# Design review: a minibinder for a Toprim domain-containing protein

The target is a Toprim domain-containing protein, possibly one domain of a longer chain. Its site spans two helical stretches, one near each end of the sequence.

Target sequence: MANEREITERSPKGKASSGSSNRQIRYEKTAKSLACAILRNRPLEEGGCGCPVIVEGMRDERTLREMGFTGPIEKVNRGWDRSRLIAFLHSEYCSRSVPDGKSPIILLMDWDRTGGRLQTSIRDRLMAMDVIVDEDLRNTLLRTMKPEGRTVESLLPHSNSLAPLVHTFLYAME

Starting binder, 75 residues: MTAKERRGLRKIRRFEIFLAMRPRLEKVSKSGGVTKEDFDDFFERIYQLFLENNPPEVQAIIREKYKEHMKKVKG

Predicted starting complex, target first:
Amino acid sequence: MANEREITERSPKGKASSGSSNRQIRYEKTAKSLACAILRNRPLEEGGCGCPVIVEGMRDERTLREMGFTGPIEKVNRGWDRSRLIAFLHSEYCSRSVPDGKSPIILLMDWDRTGGRLQTSIRDRLMAMDVIVDEDLRNTLLRTMKPEGRTVESLLPHSNSLAPLVHTFLYAME
Amino acid sequence: MTAKERRGLRKIRRFEIFLAMRPRLEKVSKSGGVTKEDFDDFFERIYQLFLENNPPEVQAIIREKYKEHMKKVKG
Repeated sequence: MANEREITERSPKGKASSGSSNRQIRYEKTAKSLACAILRNRPLEEGGCGCPVIVEGMRDERTLREMGFTGPIEKVNRGWDRSRLIAFLHSEYCSRSVPDGKSPIILLMDWDRTGGRLQTSIRDRLMAMDVIVDEDLRNTLLRTMKPEGRTVESLLPHSNSLAPLVHTFLYAME
Repeated sequence: MTAKERRGLRKIRRFEIFLAMRPRLEKVSKSGGVTKEDFDDFFERIYQLFLENNPPEVQAIIREKYKEHMKKVKG
């Protein structure tokens, strides 16, 4: 009875084929969210919203450039205390009219434990200054790319698979 | 020609490029283990996104071009 139930409920080999389809669906969701963020990040002179993406460090910035981000990228790891960083972000990005009327900053800390604490800290400090941040890309990556890695940098090995999908979504959205 | 008409023509051209990309997109999907059925569903979702991002007069043209494309794909 229990052995039949366990056997009939799970078929690892059949799930491997379903797992491939699952991975494609995750990549599609990831690529769509990346395309949305790329458009918002794009410089004003290129028709975007000029929204900075805030990341932890230089390797994250490098990864986003490889993924097609052309606008401002700001790093948390720059030798400043948190209060100075928040004041800078507010001053540079948050007192302007954003072209699409949405959040002025895209916040993208790694989706590991340390990154989550950074994300919450920066979000809460900006919210205390009446700034709501865009977290849609990070929330998508947490849901779709966690099996692959937990950092912005970890996206880079997947760029060959993601880039054609991102370009396709950009074509449809532009 | 008005700026609106120029934008519409550009959007139609982008859709035509998307249709032309089908063989490359399908090749990438196949190498990733995606079934033809899942790929066709993906391609359909992108088509719907094109419709959503365009006004009705452009949508009508996009629908006609998609119909022609699907005839060629289905043989």

One target stretch presents the polar residues Ser21, Gln24 and Glu28. The other offers a largely nonpolar face from Pro164 to Met173, followed by Glu174. The binder meets them with two helices joined by a loop. All structures and binding effects described here are computed predictions, not measurements.

Each variant is made from, and compared with, the best design so far, called the baseline. Mutations are always in the binder.

## 1. Thr35Ser

Thr35Ser removes a methyl group from a loop residue that has no lasting contact with the target. Predicted binding is about the same, and the baseline stands. Serine also stays free of the target, which probably explains the tolerance.

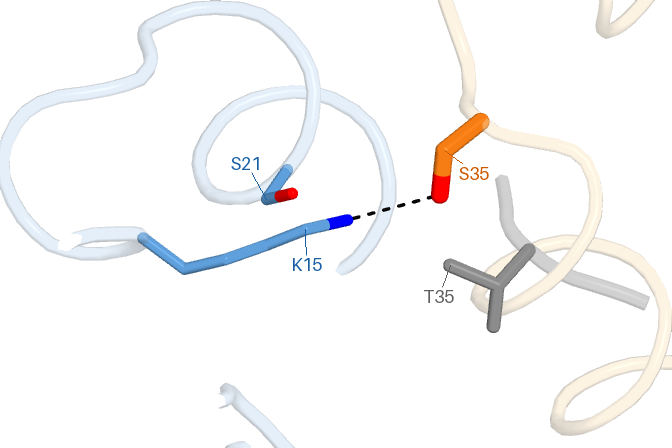
Thr35Ser near target Lys15 and Ser21, with the old side chain in gray, the new one in orange and target residues in blue. Dashes in these pictures mark polar contacts in a single prediction; the text goes by what most predictions agree on, which may be fewer bonds.

## 2. Arg14Val

In the first helix, Arg14Val replaces an arginine that lies against target Glu174 and forms a salt bridge with it. The variant is expected to be a weaker binder and is dropped. Valine rests on target Tyr171, the binder shifts, and its Gly33 backbone gains a hydrogen bond to target Ser20. These gains apparently fail to offset the loss of a polar interaction at position 14.

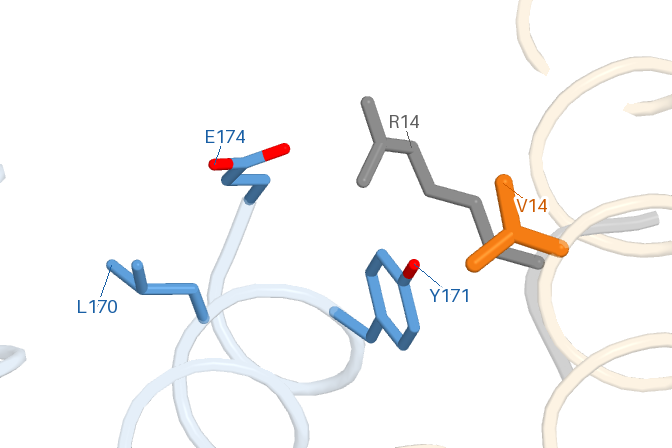
Arg14Val with target Leu170, Tyr171 and Glu174.

## 3. Ile46Ala and Phe50Ile

Two second-helix side chains shrink: Ile46Ala where the binder touches target Thr168 and Phe169, and Phe50Ile where it covers target Tyr171 and Ala172. The variant is predicted to bind about as tightly as the baseline, and neither mutation is kept.

Ala46 only grazes target Thr168 and Ala172, while Ile50 retains the Ala172 contact. As the binder resettles, its Phe18 moves from target Thr168 to Tyr171 and its Asp38 presses against target Ser21. This rearrangement may compensate for the lost bulk.

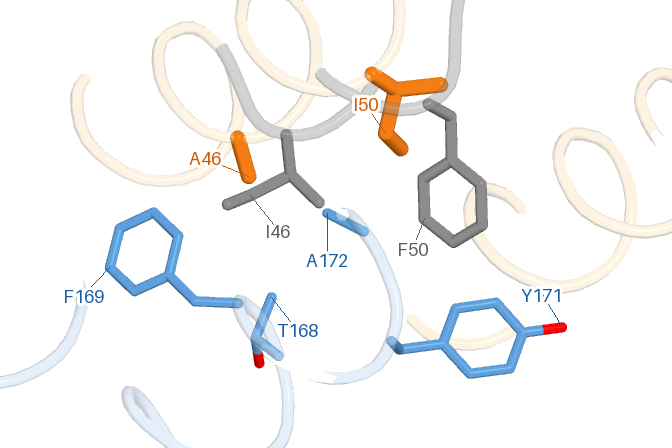
Ile46Ala and Phe50Ile with target Thr168, Phe169, Tyr171 and Ala172.

## 4. Phe42Tyr

Phe42Tyr adds a hydroxyl to a second-helix ring nestled among target Glu28, Leu165 and Phe169. The result is expected to be a much weaker binder, so phenylalanine stays. The variant cannot be placed reliably on the target. One plausible reason is that the hydroxyl finds too little room, or no hydrogen-bond partner, between the target helices.

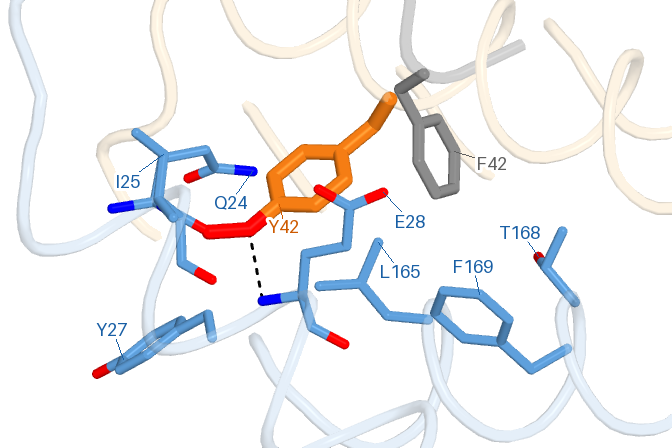
Phe42Tyr among target residues including Glu28, Leu165 and Phe169.

## 5. Gly33Asp

Gly33Asp puts a negative charge at a loop position with no persistent target contact. Expected affinity is essentially unchanged, and glycine is retained. Although the binder shifts, the aspartate finds no steady partner and presumably faces solvent.

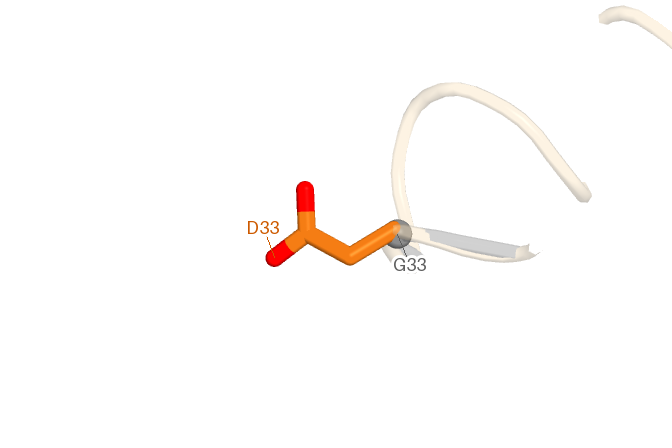
Gly33Asp, with the old binder laid onto the new pose and no target residue near enough to draw.

## 6. Phe50Leu

Phe50Leu exchanges the ring lying over target Tyr171 and Ala172 for a smaller, branched side chain. This variant is predicted to bind more weakly and is set aside. Its placement is uncertain. Reduced coverage may contribute, but isoleucine is tolerated here alongside Ile46Ala, so the need for a ring seems to depend on context.

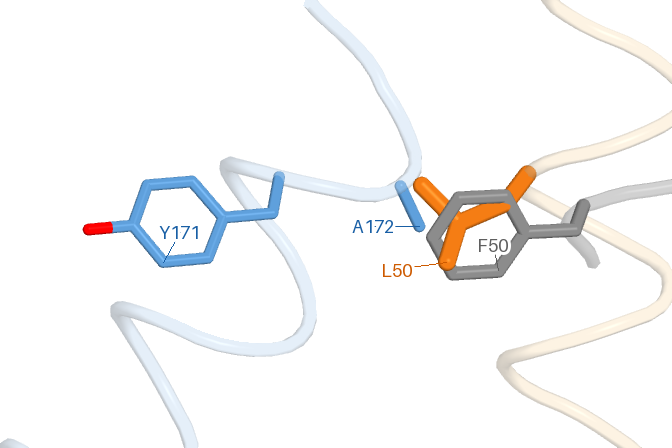
Phe50Leu beside target Tyr171 and Ala172.

## 7. Phe50Asn

Phe50Asn replaces the same ring, next to target Tyr171 and Ala172, with a small amide. A weaker binder is expected, and the baseline is unchanged. No dependable contacts emerge, but a polar group is probably a poor match for this nonpolar patch.

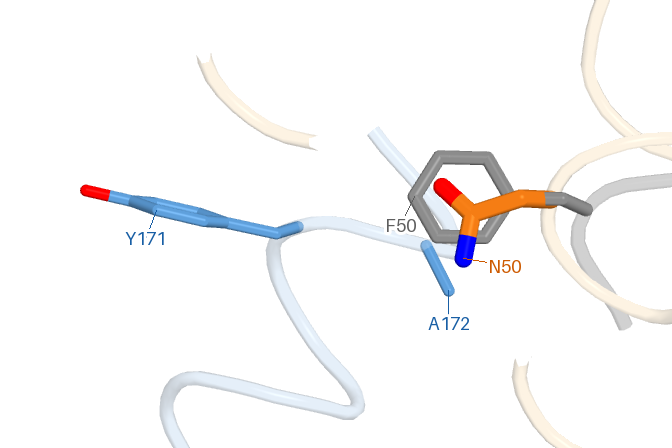
Phe50Asn beside target Tyr171 and Ala172.

## 8. Arg14Glu

Arg14Glu reverses the charge of the residue paired with target Glu174. The variant is predicted to bind more weakly and is not carried forward. Its bound arrangement is unresolved, though trading a salt bridge for repulsion between two acids is a likely cause.

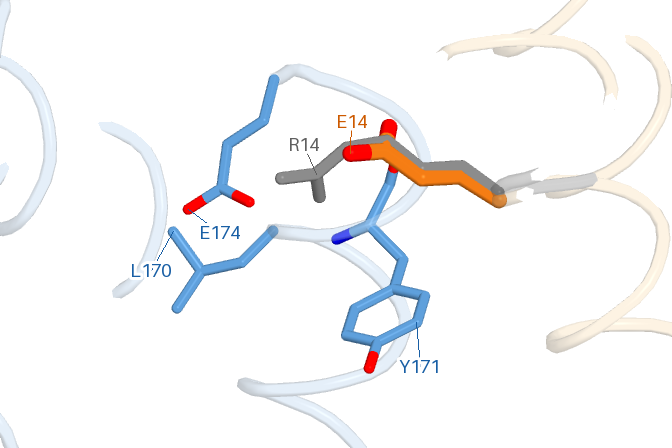
Arg14Glu laid onto the earlier design's pose, with target Leu170, Tyr171 and Glu174.

## 9. Phe42Asn and Asn53Trp

Phe42Asn removes the ring that meets target Glu28, Leu165 and Phe169. Farther along the second helix, Asn53Trp replaces a residue hydrogen-bonded to the backbone of target Ala172. The pair is predicted to bind far more weakly and is discarded. No trustworthy complex is obtained, and the cost could come from either the lost ring or the lost amide, or from both.

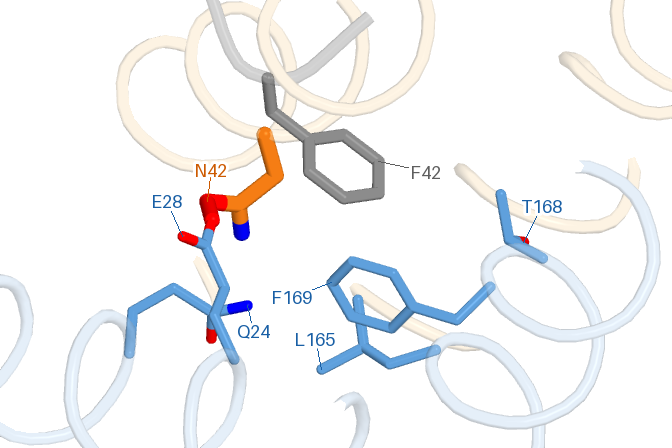
Phe42Asn with target Gln24, Glu28, Leu165, Thr168 and Phe169.

## 10. Phe42Ile

Phe42Ile substitutes a branched hydrocarbon for the ring touching target Glu28, Leu165 and Phe169. This is expected to be a far weaker binder, and Phe42 remains. The model again settles on no reliable placement. Taken with the tyrosine variant, this suggests that the site needs phenylalanine's shape as well as its hydrophobicity.

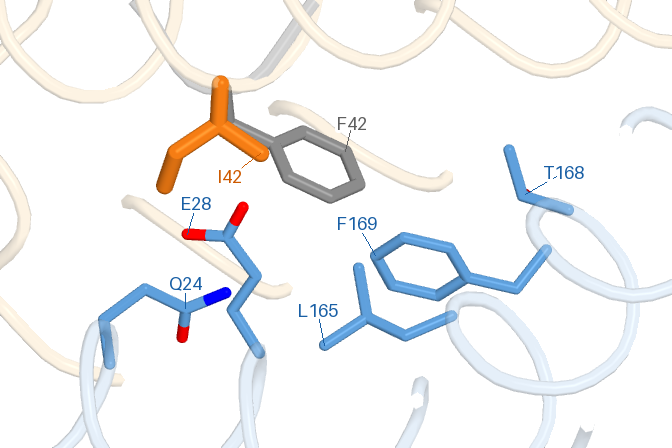
Phe42Ile with target Gln24, Glu28, Leu165, Thr168 and Phe169.

## 11. Arg14Asn

Arg14Asn puts a short, neutral amide in place of the arginine salt-bridged to target Glu174. The variant is predicted to bind more tightly and becomes the baseline. Asparagine sits against target Tyr171 and hydrogen-bonds to its backbone. Valine reaches the same residue but its side chain cannot form that bond, so the hydrogen bond plausibly makes the difference.

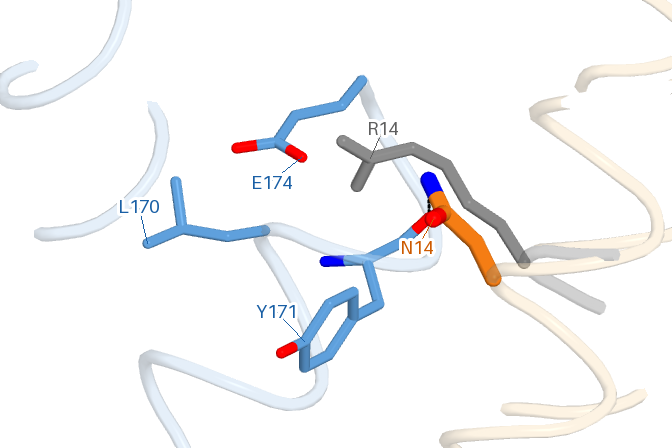
Arg14Asn with target Leu170, Tyr171 and Glu174.

## 12. Gly32Asn

At the end of the first helix, Gly32Asn adds a side chain where glycine just brushes target Arg23. A stronger binder is expected, and the mutation joins Arg14Asn in the baseline. Asparagine makes glancing contact with target Arg23, Gln24, Tyr27 and Ser161. An amide may suit these polar surroundings, though such light contacts explain the gain only partly.

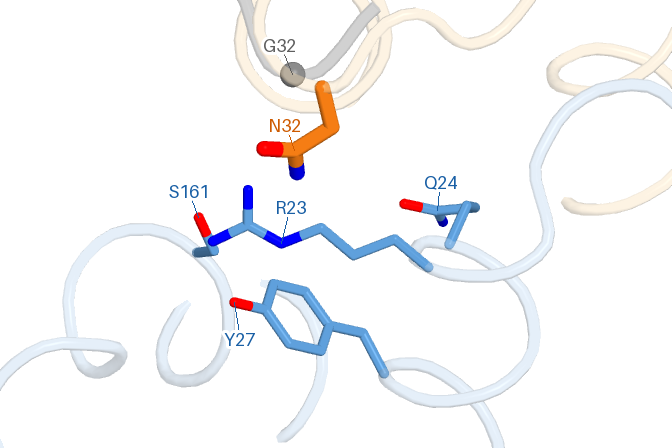
Gly32Asn with target Arg23, Gln24, Tyr27 and Ser161.

## 13. Ile46Val

Ile46Val trims a carbon from the side chain resting on target Thr168 and Phe169. Predicted affinity holds about level, and the baseline keeps isoleucine. Valine reaches both residues, which probably accounts for the tolerance. Elsewhere, binder Phe42 gains contact with target Phe169, while binder Val28 loses contact with target Ser161.

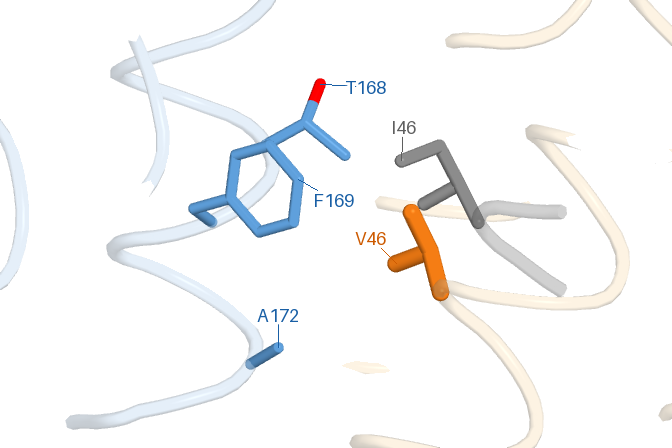
Ile46Val with target Thr168, Phe169 and Ala172.

## 14. Phe18Ile and Ile46Val

Phe18Ile replaces a first-helix ring that leans on target Thr168, while Ile46Val again shortens the residue against target Thr168 and Phe169. This variant is predicted to bind much more weakly and is dropped.

Ile18 touches target Thr168 and Tyr171, Val46 keeps only Thr168, and binder Val28 again loses target Ser161. Because Ile46Val alone is neutral, the loss points to Phe18Ile, by itself or in combination. Shrinking two neighbors of target Thr168 may leave the interface too loose.

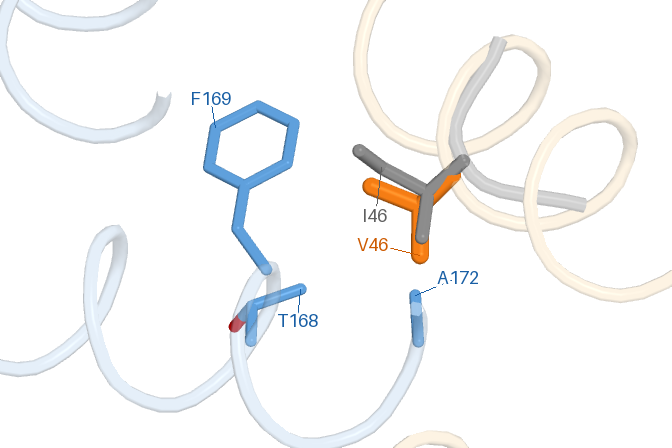
The Ile46Val mutation of this pair, with target Thr168, Phe169 and Ala172.

## 15. Ile17Arg and Val34Gly

Ile17Arg changes a first-helix residue that contacts target Tyr171, and Val34Gly removes a loop side chain that contacts target Gln24. The variant is expected to be a stronger binder, and both mutations enter the baseline.

Arg17 still lies along target Tyr171, while Gly34 has no stable contact. Binder Asn32 now fits against target Arg23 and hydrogen-bonds to it, and binder Val28 gains contact with target Pro164. A more flexible loop might let the helix end settle closer, and arginine can pair well with an aromatic ring, but neither mutation is tested alone.

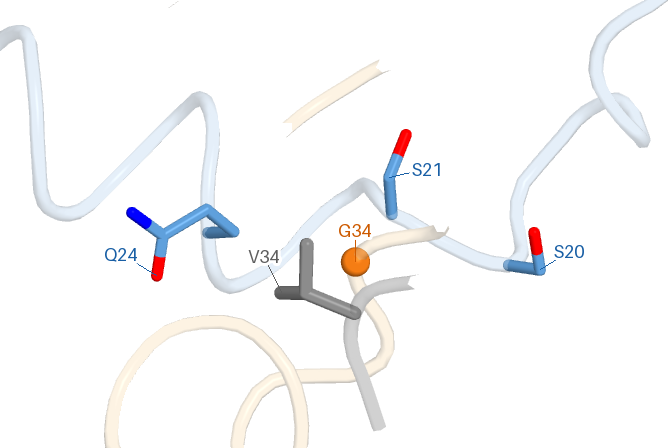
Val34Gly with target Ser20, Ser21 and Gln24.

## 16. Lys11Ala and Phe50Trp

Lys11Ala removes a first-helix side chain that hydrogen-bonds to the backbone of target Glu174, and Phe50Trp enlarges the ring over target Tyr171 and Ala172. The pair is predicted to bind more weakly, and neither is kept.

Ala11 makes no lasting contact, whereas Trp50 retains both partners. Binder Asn14 and Arg17 lose their packing against target Tyr171, and binder Met21 parts from target Pro164. The missing hydrogen bond, crowding by tryptophan, or both could be responsible.

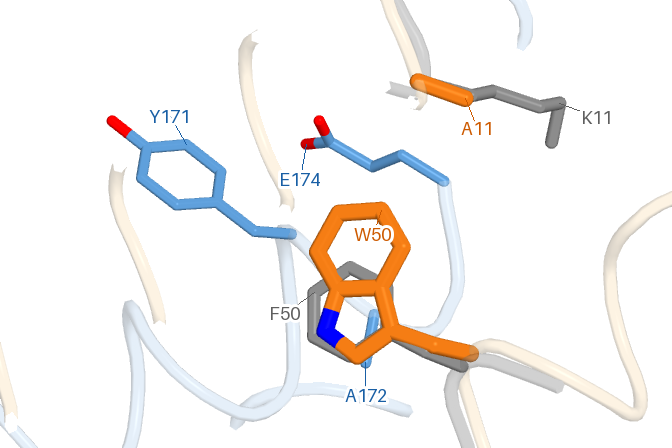
Phe50Trp and Lys11Ala with target Tyr171, Ala172 and Glu174.

## 17. Leu49Tyr

Leu49Tyr introduces a ring at a second-helix position touching target Phe169 and Ala172. The variant is expected to be a comparable binder, so leucine stays. Tyrosine meets target Lys32, Ala172 and Met173. Binder Arg10 gains a hydrogen bond to the backbone of target Glu174, while binder Asn53 loses its bond to target Ala172. Gains and losses seem to cancel.

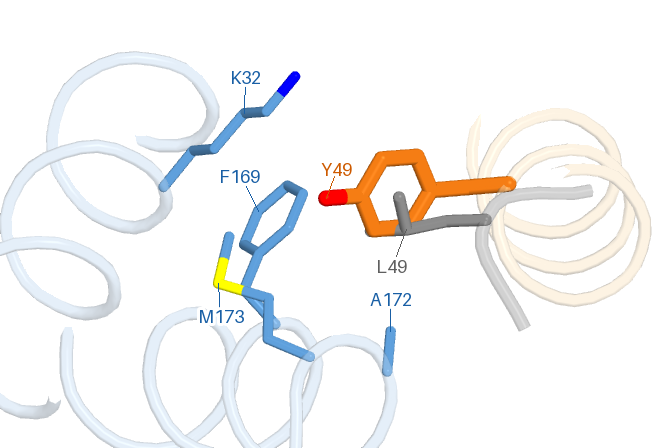
Leu49Tyr with target Lys32, Phe169, Ala172 and Met173.

## The best design

Variant 15 is the best overall, carrying Arg14Asn, Ile17Arg, Gly32Asn and Val34Gly. It is predicted to bind far more tightly than the starting design, and its interface is modelled with confidence.

Final sequence: MTAKERRGLRKIRNFERFLAMRPRLEKVSKSNGGTKEDFDDFFERIYQLFLENNPPEVQAIIREKYKEHMKKVKG

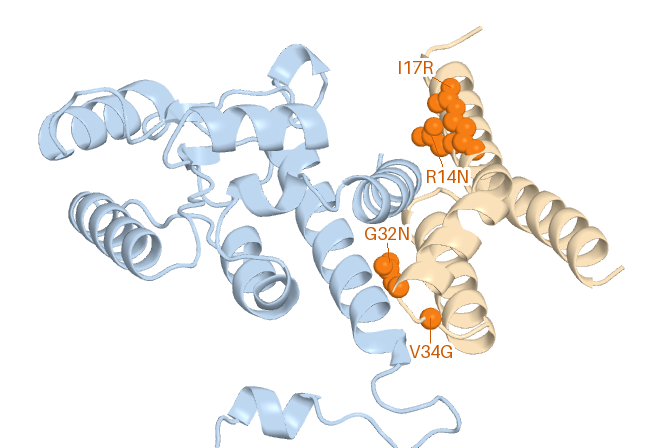
The whole final complex, with the target in pale blue, the binder in pale orange and side chains that differ from the start as orange spheres.

## What this target wants from a binder

The predictions favor a closely fitted nonpolar core. Binder Phe42, against target Glu28, Leu165 and Phe169, is the clearest preference, since every variant replacing it fares far worse. Binder Phe18 on target Thr168 and binder Phe50 on target Tyr171 and Ala172 are also best kept, although that evidence is less clean. Binder position 46 accepts isoleucine or valine, and position 49 leucine or tyrosine.

Around the core, the predictions favor hydrogen-bonding side chains: binder Asn14 at target Tyr171, and binder Asn32 at target Arg23 and Gln24. Binder Arg17 and Gly34 are favored as a pair. The best design also retains hydrogen bonds from its Lys11 and Asn53 to the target backbone, neither tested in isolation. Its Asp38 bond to target Ser21 and its Arg45 salt bridge to target Glu28 are untested.

The predictions argue against adding a hydroxyl or losing the ring at binder position 42, placing valine or glutamate at 14, placing leucine or asparagine at 50, and shrinking 18 and 46 together.